# Fitting an antibody to the helical face of an acylphosphatase

The binder covers a largely helical surface of the acylphosphatase from Glaciihabitans tibetensis. One helix presents arginines beside uncharged side chains, while another presents a row of acidic residues and a valine before running into a loop. The binder is an antibody Fv, made of heavy-chain (HC) and light-chain (LC) variable domains.

Target sequence: MAKNPRREETIRVIRKHAVVRGQVQGSGFRYYTQTEAIRRGLRGYVRDSADGSIEVEVEGDDTTVEDLIDWLKVGPTWAKVEKVEVAERLPSGRPGFHIL

Starting design: VH: EVKLHQSGAELVNPGASVKISCKAPGYTSNNYFIEWVKQRPGHGLEWIGEILPVYGYTNYNEKFKDKATFTADTSSNTAYMQLSSLTSDDSAVYYCAKSLFDYWGQGTTVTVSS VL: DIELTQSPSSMYASLGERVTITCKASQDISRSLNWFQQKPGKSPKTLIYHASRLKDGVPSRFSGSGSGQDYSLIISSLEFEDMGIYYCLQYLRLPFTFGGGTKLELK

The two are predicted to dock like this:
Amino acid sequence: MAKNPRREETIRVIRKHAVVRGQVQGSGFRYYTQTEAIRRGLRGYVRDSADGSIEVEVEGDDTTVEDLIDWLKVGPTWAKVEKVEVAERLPSGRPGFHIL
Amino acid sequence: EVKLHQSGAELVNPGASVKISCKAPGYTSNNYFIEWVKQRPGHGLEWIGEILPVYGYTNYNEKFKDKATFTADTSSNTAYMQLSSLTSDDSAVYYCAKSLFDYWGQGTTVTVSS
Amino acid sequence: DIELTQSPSSMYASLGERVTITCKASQDISRSLNWFQQKPGKSPKTLIYHASRLKDGVPSRFSGSGSGQDYSLIISSLEFEDMGIYYCLQYLRLPFTFGGGTKLELK
């Protein structure tokens, strides 16, 4: 009995949920996250969380998603990123990268 | 595969301006940066700046902020760089590239006559 | 600005030789580094992105490694077509900056 292949072209699309902790909330952090995601051709969103962290969901090619995660570990020059906590999510396929 | 096409070589007088075009294929998404790079013999590669055509966002290398101006026409998938007040130091090959430099244009040679 | 220092600036190597080119950043660039090859009269061609990811269509004899401030491009067994100039680029911070280049010539 044949099963749906799990290795078709779309299997390389991943989605990560990242929580960026540190001295990270401020004007521009969400903007830079959006532009760096667009630079990499990634989809998702960024928003401030009430606990002072920044929540990012990023979707796209696996290597390119990791590239953005590496950028989040550093952030804008004025930010002090102390930790980026990452979890897996299912891809949504929704276009664009939004500031929420 | 994206292939960027740049306008042809320019021979210009000192003090003049030149405008270089960089066209992406019509089927290419408009949601990407176009990067501009200068190459002179003996000076390697220098990043001039970038434009995100969809939103009109620009970032300039401070060294070039009074030299280069970026514009774009999203309907034609074409980005432009204008170089003003040309001097012999501006004689170079100029490249455009997509986003993280994953694709490069063929280059445009600008020669400023003496 | 983040400065990239490439070493060596030029070198000679024999066919089949293992070649290593280094790129040192003035600060941690978090693997935000690409490698390019440029042949005379041609535009640069991307070999490696994100420090170690081989671009599709690039021969497997090319590899990249590194983290923090220290990065390397490696050619495991030099071929004649590998002659040219190699550049690194950091894209962590604006302005983006290139290394000074490494000219690779046949011995």

However plausible they look, the structures and binding effects described here are computed, not measured.

Binder residues carry the prefix HC or LC, and residues without one belong to the target. Numbering is sequential along each chain. Each step tests a mutation on the parent sequence, meaning the best design so far.

## CDR-L1 and the heavy-chain loops

Step 1. What does LC S30V, serine to valine in CDR-L1, do?

Result: The design is predicted to bind more tightly. The serine hydrogen-bonds to the backbone of target D70, whereas valine rests against D70 and V74. Elsewhere, LC R53 loses a hydrogen bond to T63. Nonpolar contact beside V74 seems to be worth more than the polar bond it replaces. LC S30V joins the parent sequence.

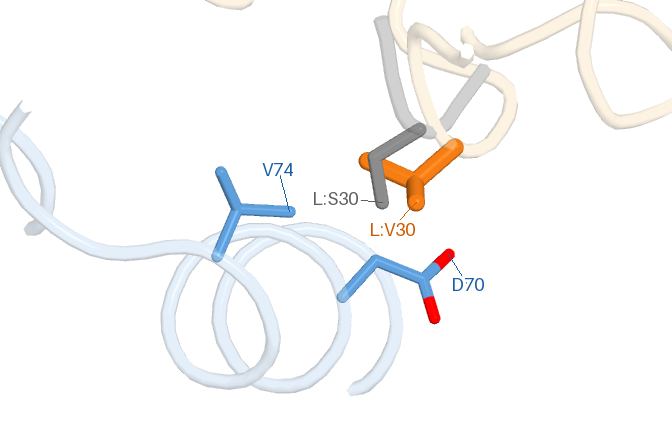
LC S30V beside target D70 and V74, with the old side chain in gray, the new one in orange and target residues in blue. Each close-up shows one of several predicted models, with close polar atoms joined by dashes; some don't hold up in repeat predictions, and the text doesn't count them.

Step 2. How does HC S99G, which removes a side chain in CDR-H3, fare?

Result: The mutation is predicted to be tolerated, with no clear gain. Serine and glycine both only graze R39, so there is apparently little to lose. A new contact between LC D56 and R6 brings no evident benefit, and the serine stays.

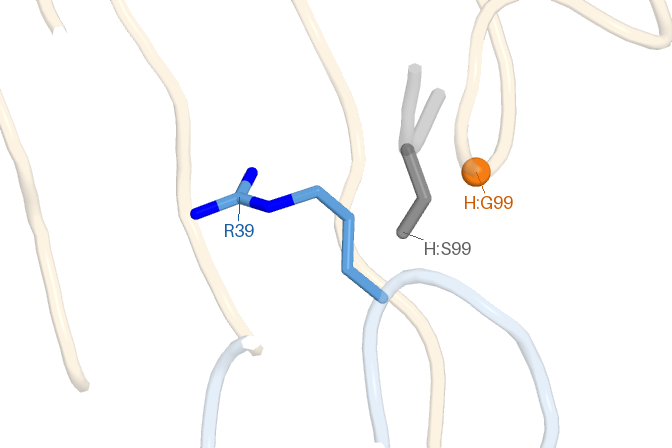
HC S99G, shown with target R39.

Step 3. What follows from HC Y55N, tyrosine to asparagine in CDR-H2?

Result: The predicted effect is positive. The tyrosine only brushes I38, and asparagine makes no lasting contact with the target, so the contacts do not explain the gain. Perhaps a small polar group suits this edge better than a large, underused ring. HC Y55N is carried forward with LC S30V.

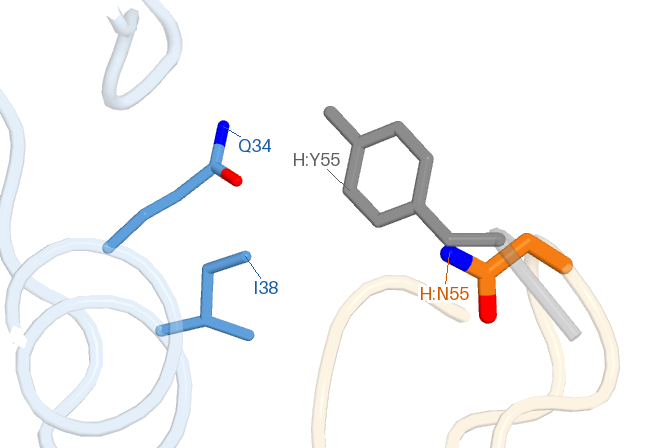
HC Y55N, shown with target Q34 and I38.

Step 4. What if HC S99L places a leucine in CDR-H3?

Result: The design is predicted to bind much more weakly. In the current parent sequence, the serine lies against P5. Leucine gives up that contact and only skims R39, R40 and G41. Neighbours gain contacts (HC Y32 with G41, HC F33 with I38, HC L100 with R40), which suggests that the extra bulk shifts the loops into a poorer fit. The mutation is dropped.

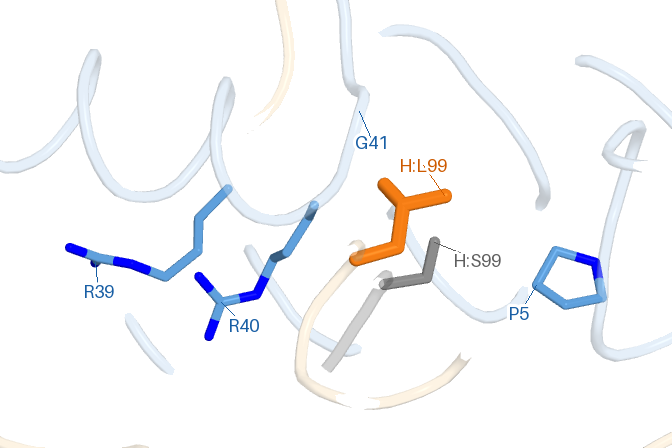
HC S99L with target P5, R39, R40 and G41.

## CDR-L2 and CDR-L1

Step 5. What is the effect of LC R53T, arginine to threonine in CDR-L2?

Result: By the model, this design is less likely to bind. Both side chains touch T63, but only arginine forms a salt bridge with E66. The backbone of HC S99 gains a hydrogen bond to R6 without making up the difference. A long, positive side chain may suit this acidic helix better, and the arginine is kept.

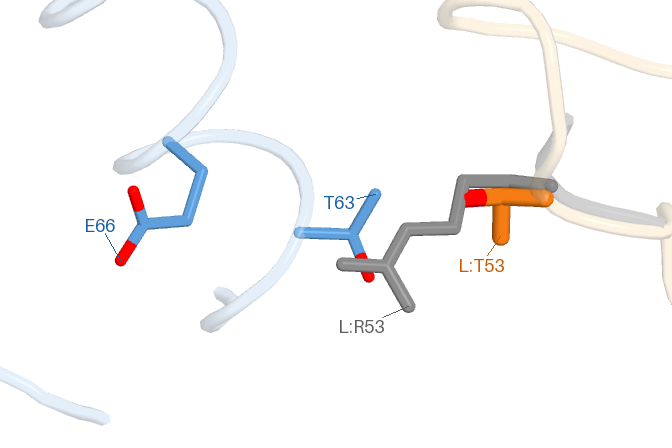
LC R53T with target T63 and E66.

Step 6. Further along CDR-L2, what does LC D56S change?

Result: The predicted effect is neutral. The aspartate leans on R7 in the target's N-terminal loop, while serine finds no stable partner. That contact appears to contribute little. The parent sequence is unchanged.

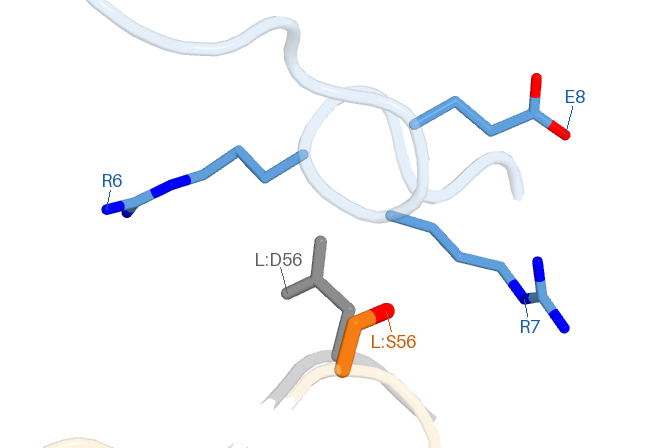
LC D56S with target R6, R7 and E8.

Step 7. Back in CDR-L1, how does LC V30N compare with the parent sequence?

Result: It is predicted to bind more weakly. Asparagine still touches V74 and restores the hydrogen bond to the D70 backbone, while HC L100 gains contact with R40. Both polar residues tried here make that bond and both trail valine, possibly because it poorly repays the cost of shedding water beside V74. Valine stays.

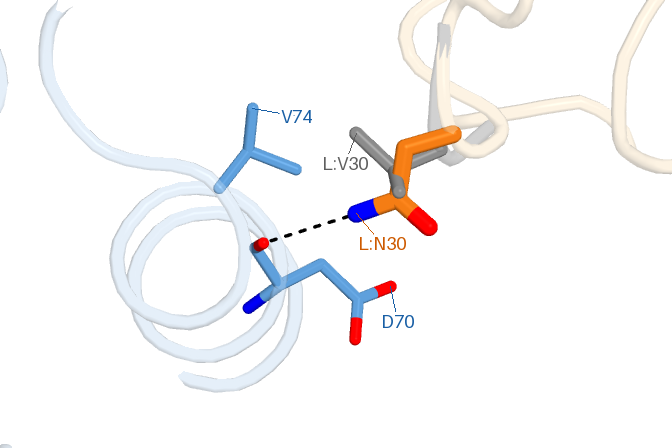
LC V30N beside target D70 and V74.

## CDR-H1 and CDR-L3

Step 8. What happens when HC F33Y adds a hydroxyl to a ring in CDR-H1?

Result: The mutation is predicted to be damaging. Tyrosine keeps the phenylalanine's contacts with T35 and R39 and also reaches I38, but the salt bridge from HC E35 to R39 disappears. The hydroxyl may disturb the charge pairing around R39, at a cost greater than the added contact repays. Phenylalanine is retained.

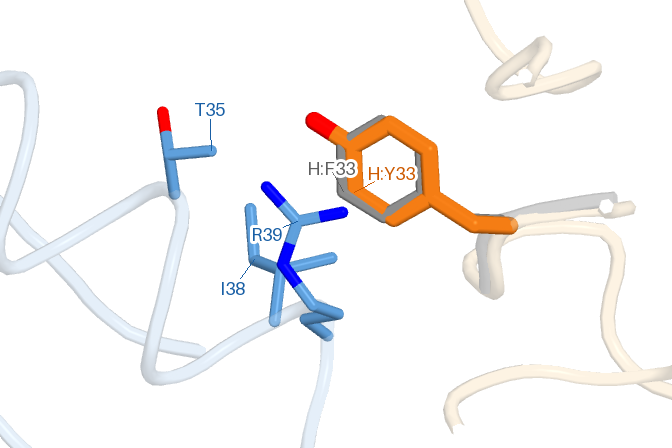
HC F33Y with target T35, I38 and R39.

Step 9. How does the design respond to LC R93S, arginine to serine in CDR-L3?

Result: The predicted effect is strongly negative. Arginine hydrogen-bonds to the backbone of G75 and lies against T77. Serine holds no steady contact, and the binder adopts a different pose. The long side chain probably anchors the antibody to this loop across a gap that serine cannot span. The parent sequence keeps its arginine.

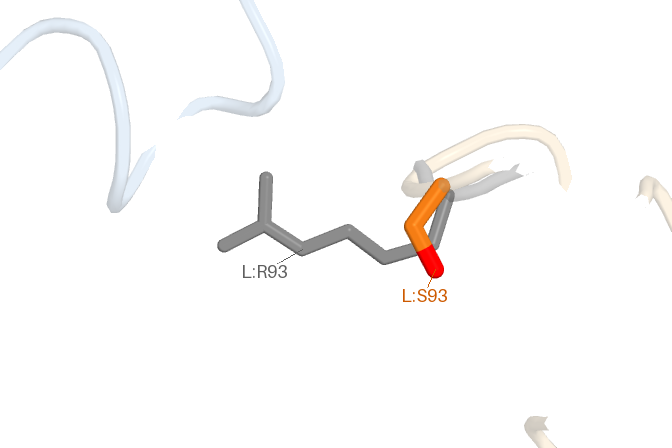
LC R93S, with the old binder superimposed on the new pose and no target residue near enough to draw.

Step 10. What does LC Y91P, a proline in the same loop, bring?

Result: The model makes this design far less likely to bind. Tyrosine sits against R40 and D67 and hydrogen-bonds to D67, whereas proline offers only a backbone hydrogen bond to R40. HC E35 loses its salt bridge to R39, and LC H50 loses contact with E66. New contacts, from HC F33 to I38 and from LC R53 to D62 and T63, do not compensate. The ring's link to both helices seems important, and proline may also distort the loop. It is not kept.

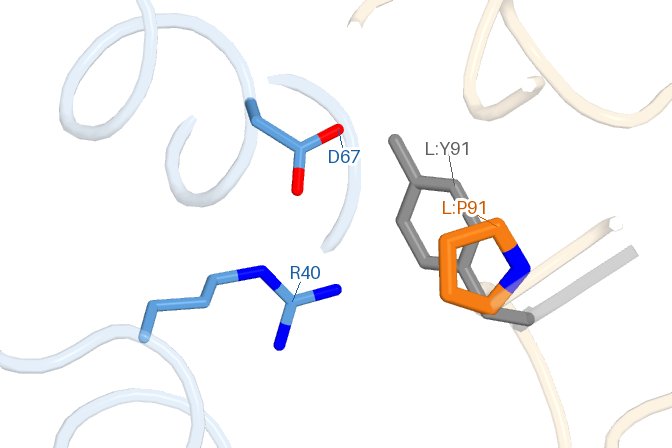
LC Y91P with target R40 and D67.

Step 11. And what of LC Y91D, an aspartate at that position?

Result: This mutation is predicted to be highly damaging. The model cannot place the binder reliably, so no new contacts can be described. Aspartate might be expected to pair with R40, but it lacks the ring and could repel D67, which may explain the loss. Tyrosine remains.

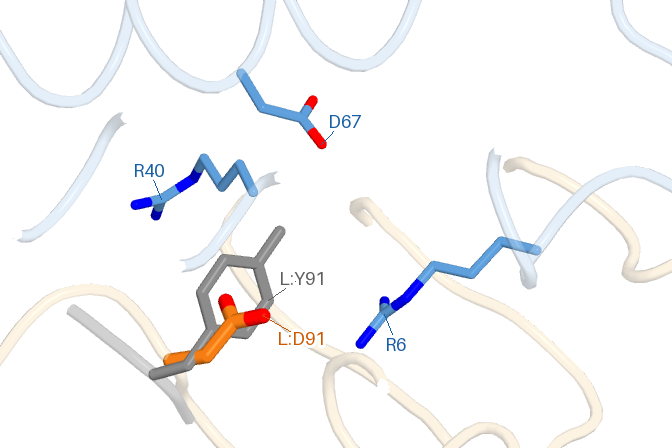
LC Y91D with target R6, R40 and D67.

## Loops around the binding site

Step 12. How does HC Y57H, tyrosine to histidine in CDR-H2, turn out?

Result: The design is predicted to bind about as tightly as the parent sequence. Histidine preserves the hydrogen bond to target Y31 but loses the tyrosine's packing against it. That packing therefore looks dispensable, at least while the bond remains. The mutation is not adopted.

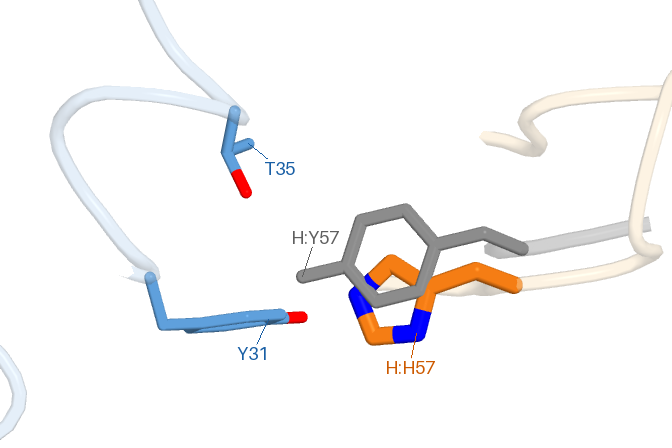
HC Y57H with target Y31 and T35.

Step 13. What comes of LC R31Y, arginine to tyrosine in CDR-L1?

Result: Much weaker binding is predicted. Either side chain makes only glancing contact with D70, so direct contacts say little about the size of the loss. However, neighbouring LC V30 comes away from V74, and a positive charge near the acidic helix is removed. Either could contribute. The arginine stays.

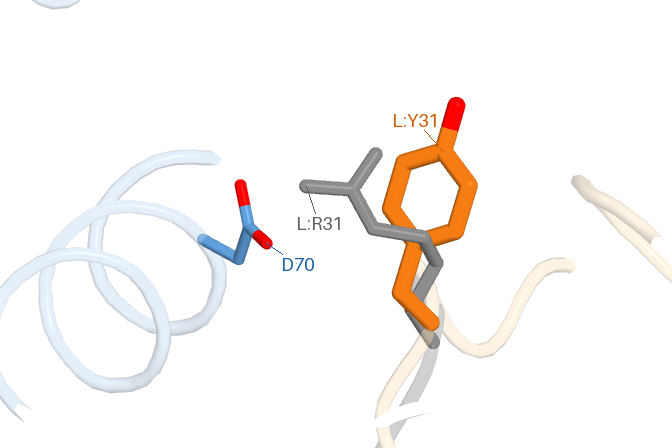
LC R31Y, shown with target D70.

Step 14. What if LC D56W puts a tryptophan in CDR-L2?

Result: Predicted binding is essentially unchanged. Contact at this position moves from R7 to E8 and E9, and LC R53 loses its salt bridge with E66. With aspartate, serine and tryptophan all faring alike, the position appears permissive. The parent sequence keeps aspartate.

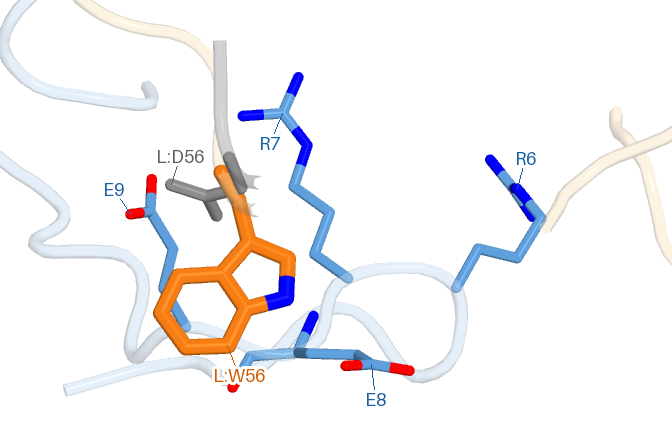
LC D56W with target R6, R7, E8 and E9.

Step 15. What does HC Y103W, a larger ring in CDR-H3, do?

Result: It is predicted to be tolerated, without advantage, and is left out. The tyrosine rests on P5, while tryptophan has no persistent target contact. The bridge from LC R53 to E66 again breaks at no apparent cost, so its loss alone may not explain step 5.

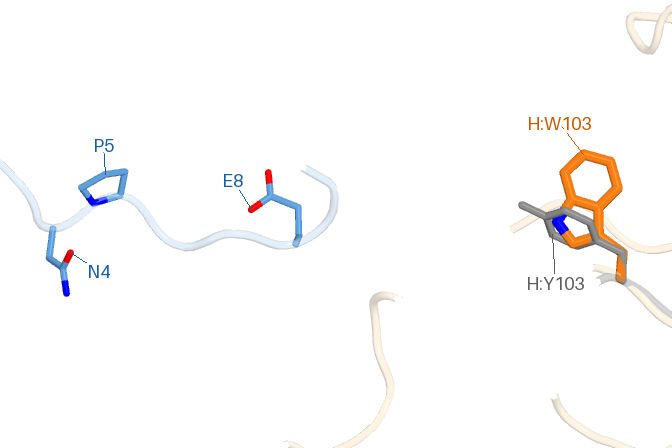
HC Y103W with target N4, P5 and E8.

## The interface as a whole

The best design is HC Y55N/LC S30V. It is predicted to bind much more tightly than the starting design, and its interface is modelled with confidence.

Final design: VH: EVKLHQSGAELVNPGASVKISCKAPGYTSNNYFIEWVKQRPGHGLEWIGEILPVNGYTNYNEKFKDKATFTADTSSNTAYMQLSSLTSDDSAVYYCAKSLFDYWGQGTTVTVSS VL: DIELTQSPSSMYASLGERVTITCKASQDIVRSLNWFQQKPGKSPKTLIYHASRLKDGVPSRFSGSGSGQDYSLIISSLEFEDMGIYYCLQYLRLPFTFGGGTKLELK

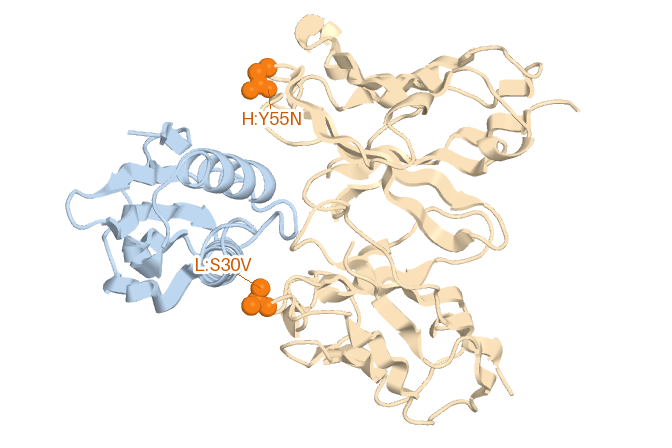
The whole final complex, with the target in pale blue, the binder in pale orange and the side chains of HC Y55N/LC S30V as orange spheres.

On the target's arginine-bearing helix, the predictions favor surrounding R39 with acidic partners, HC E35 and HC E50, and nonpolar side chains, HC F33, HC L100 and LC F96. Only HC F33 is tested directly, and there phenylalanine does better than tyrosine. They also favor a tyrosine, LC Y91, spanning R40 and D67, and a long hydrogen-bond donor, LC R93, reaching the G75 backbone.

Along the acidic helix, where LC H50 hydrogen-bonds to D70, the predictions favor the small nonpolar LC V30 against V74 and the positive LC R31 and LC R53 nearby. At the heavy-chain edge, the small polar HC N55 is preferred to tyrosine. LC D56, HC Y57 and HC Y103 accept the replacements tried.

The changes to avoid, by the model, are bulk at HC S99, polar replacements for LC V30, removal of the LC Y91 ring or of those light-chain arginines, and extra contacts gained at the expense of the charge pairing around R39.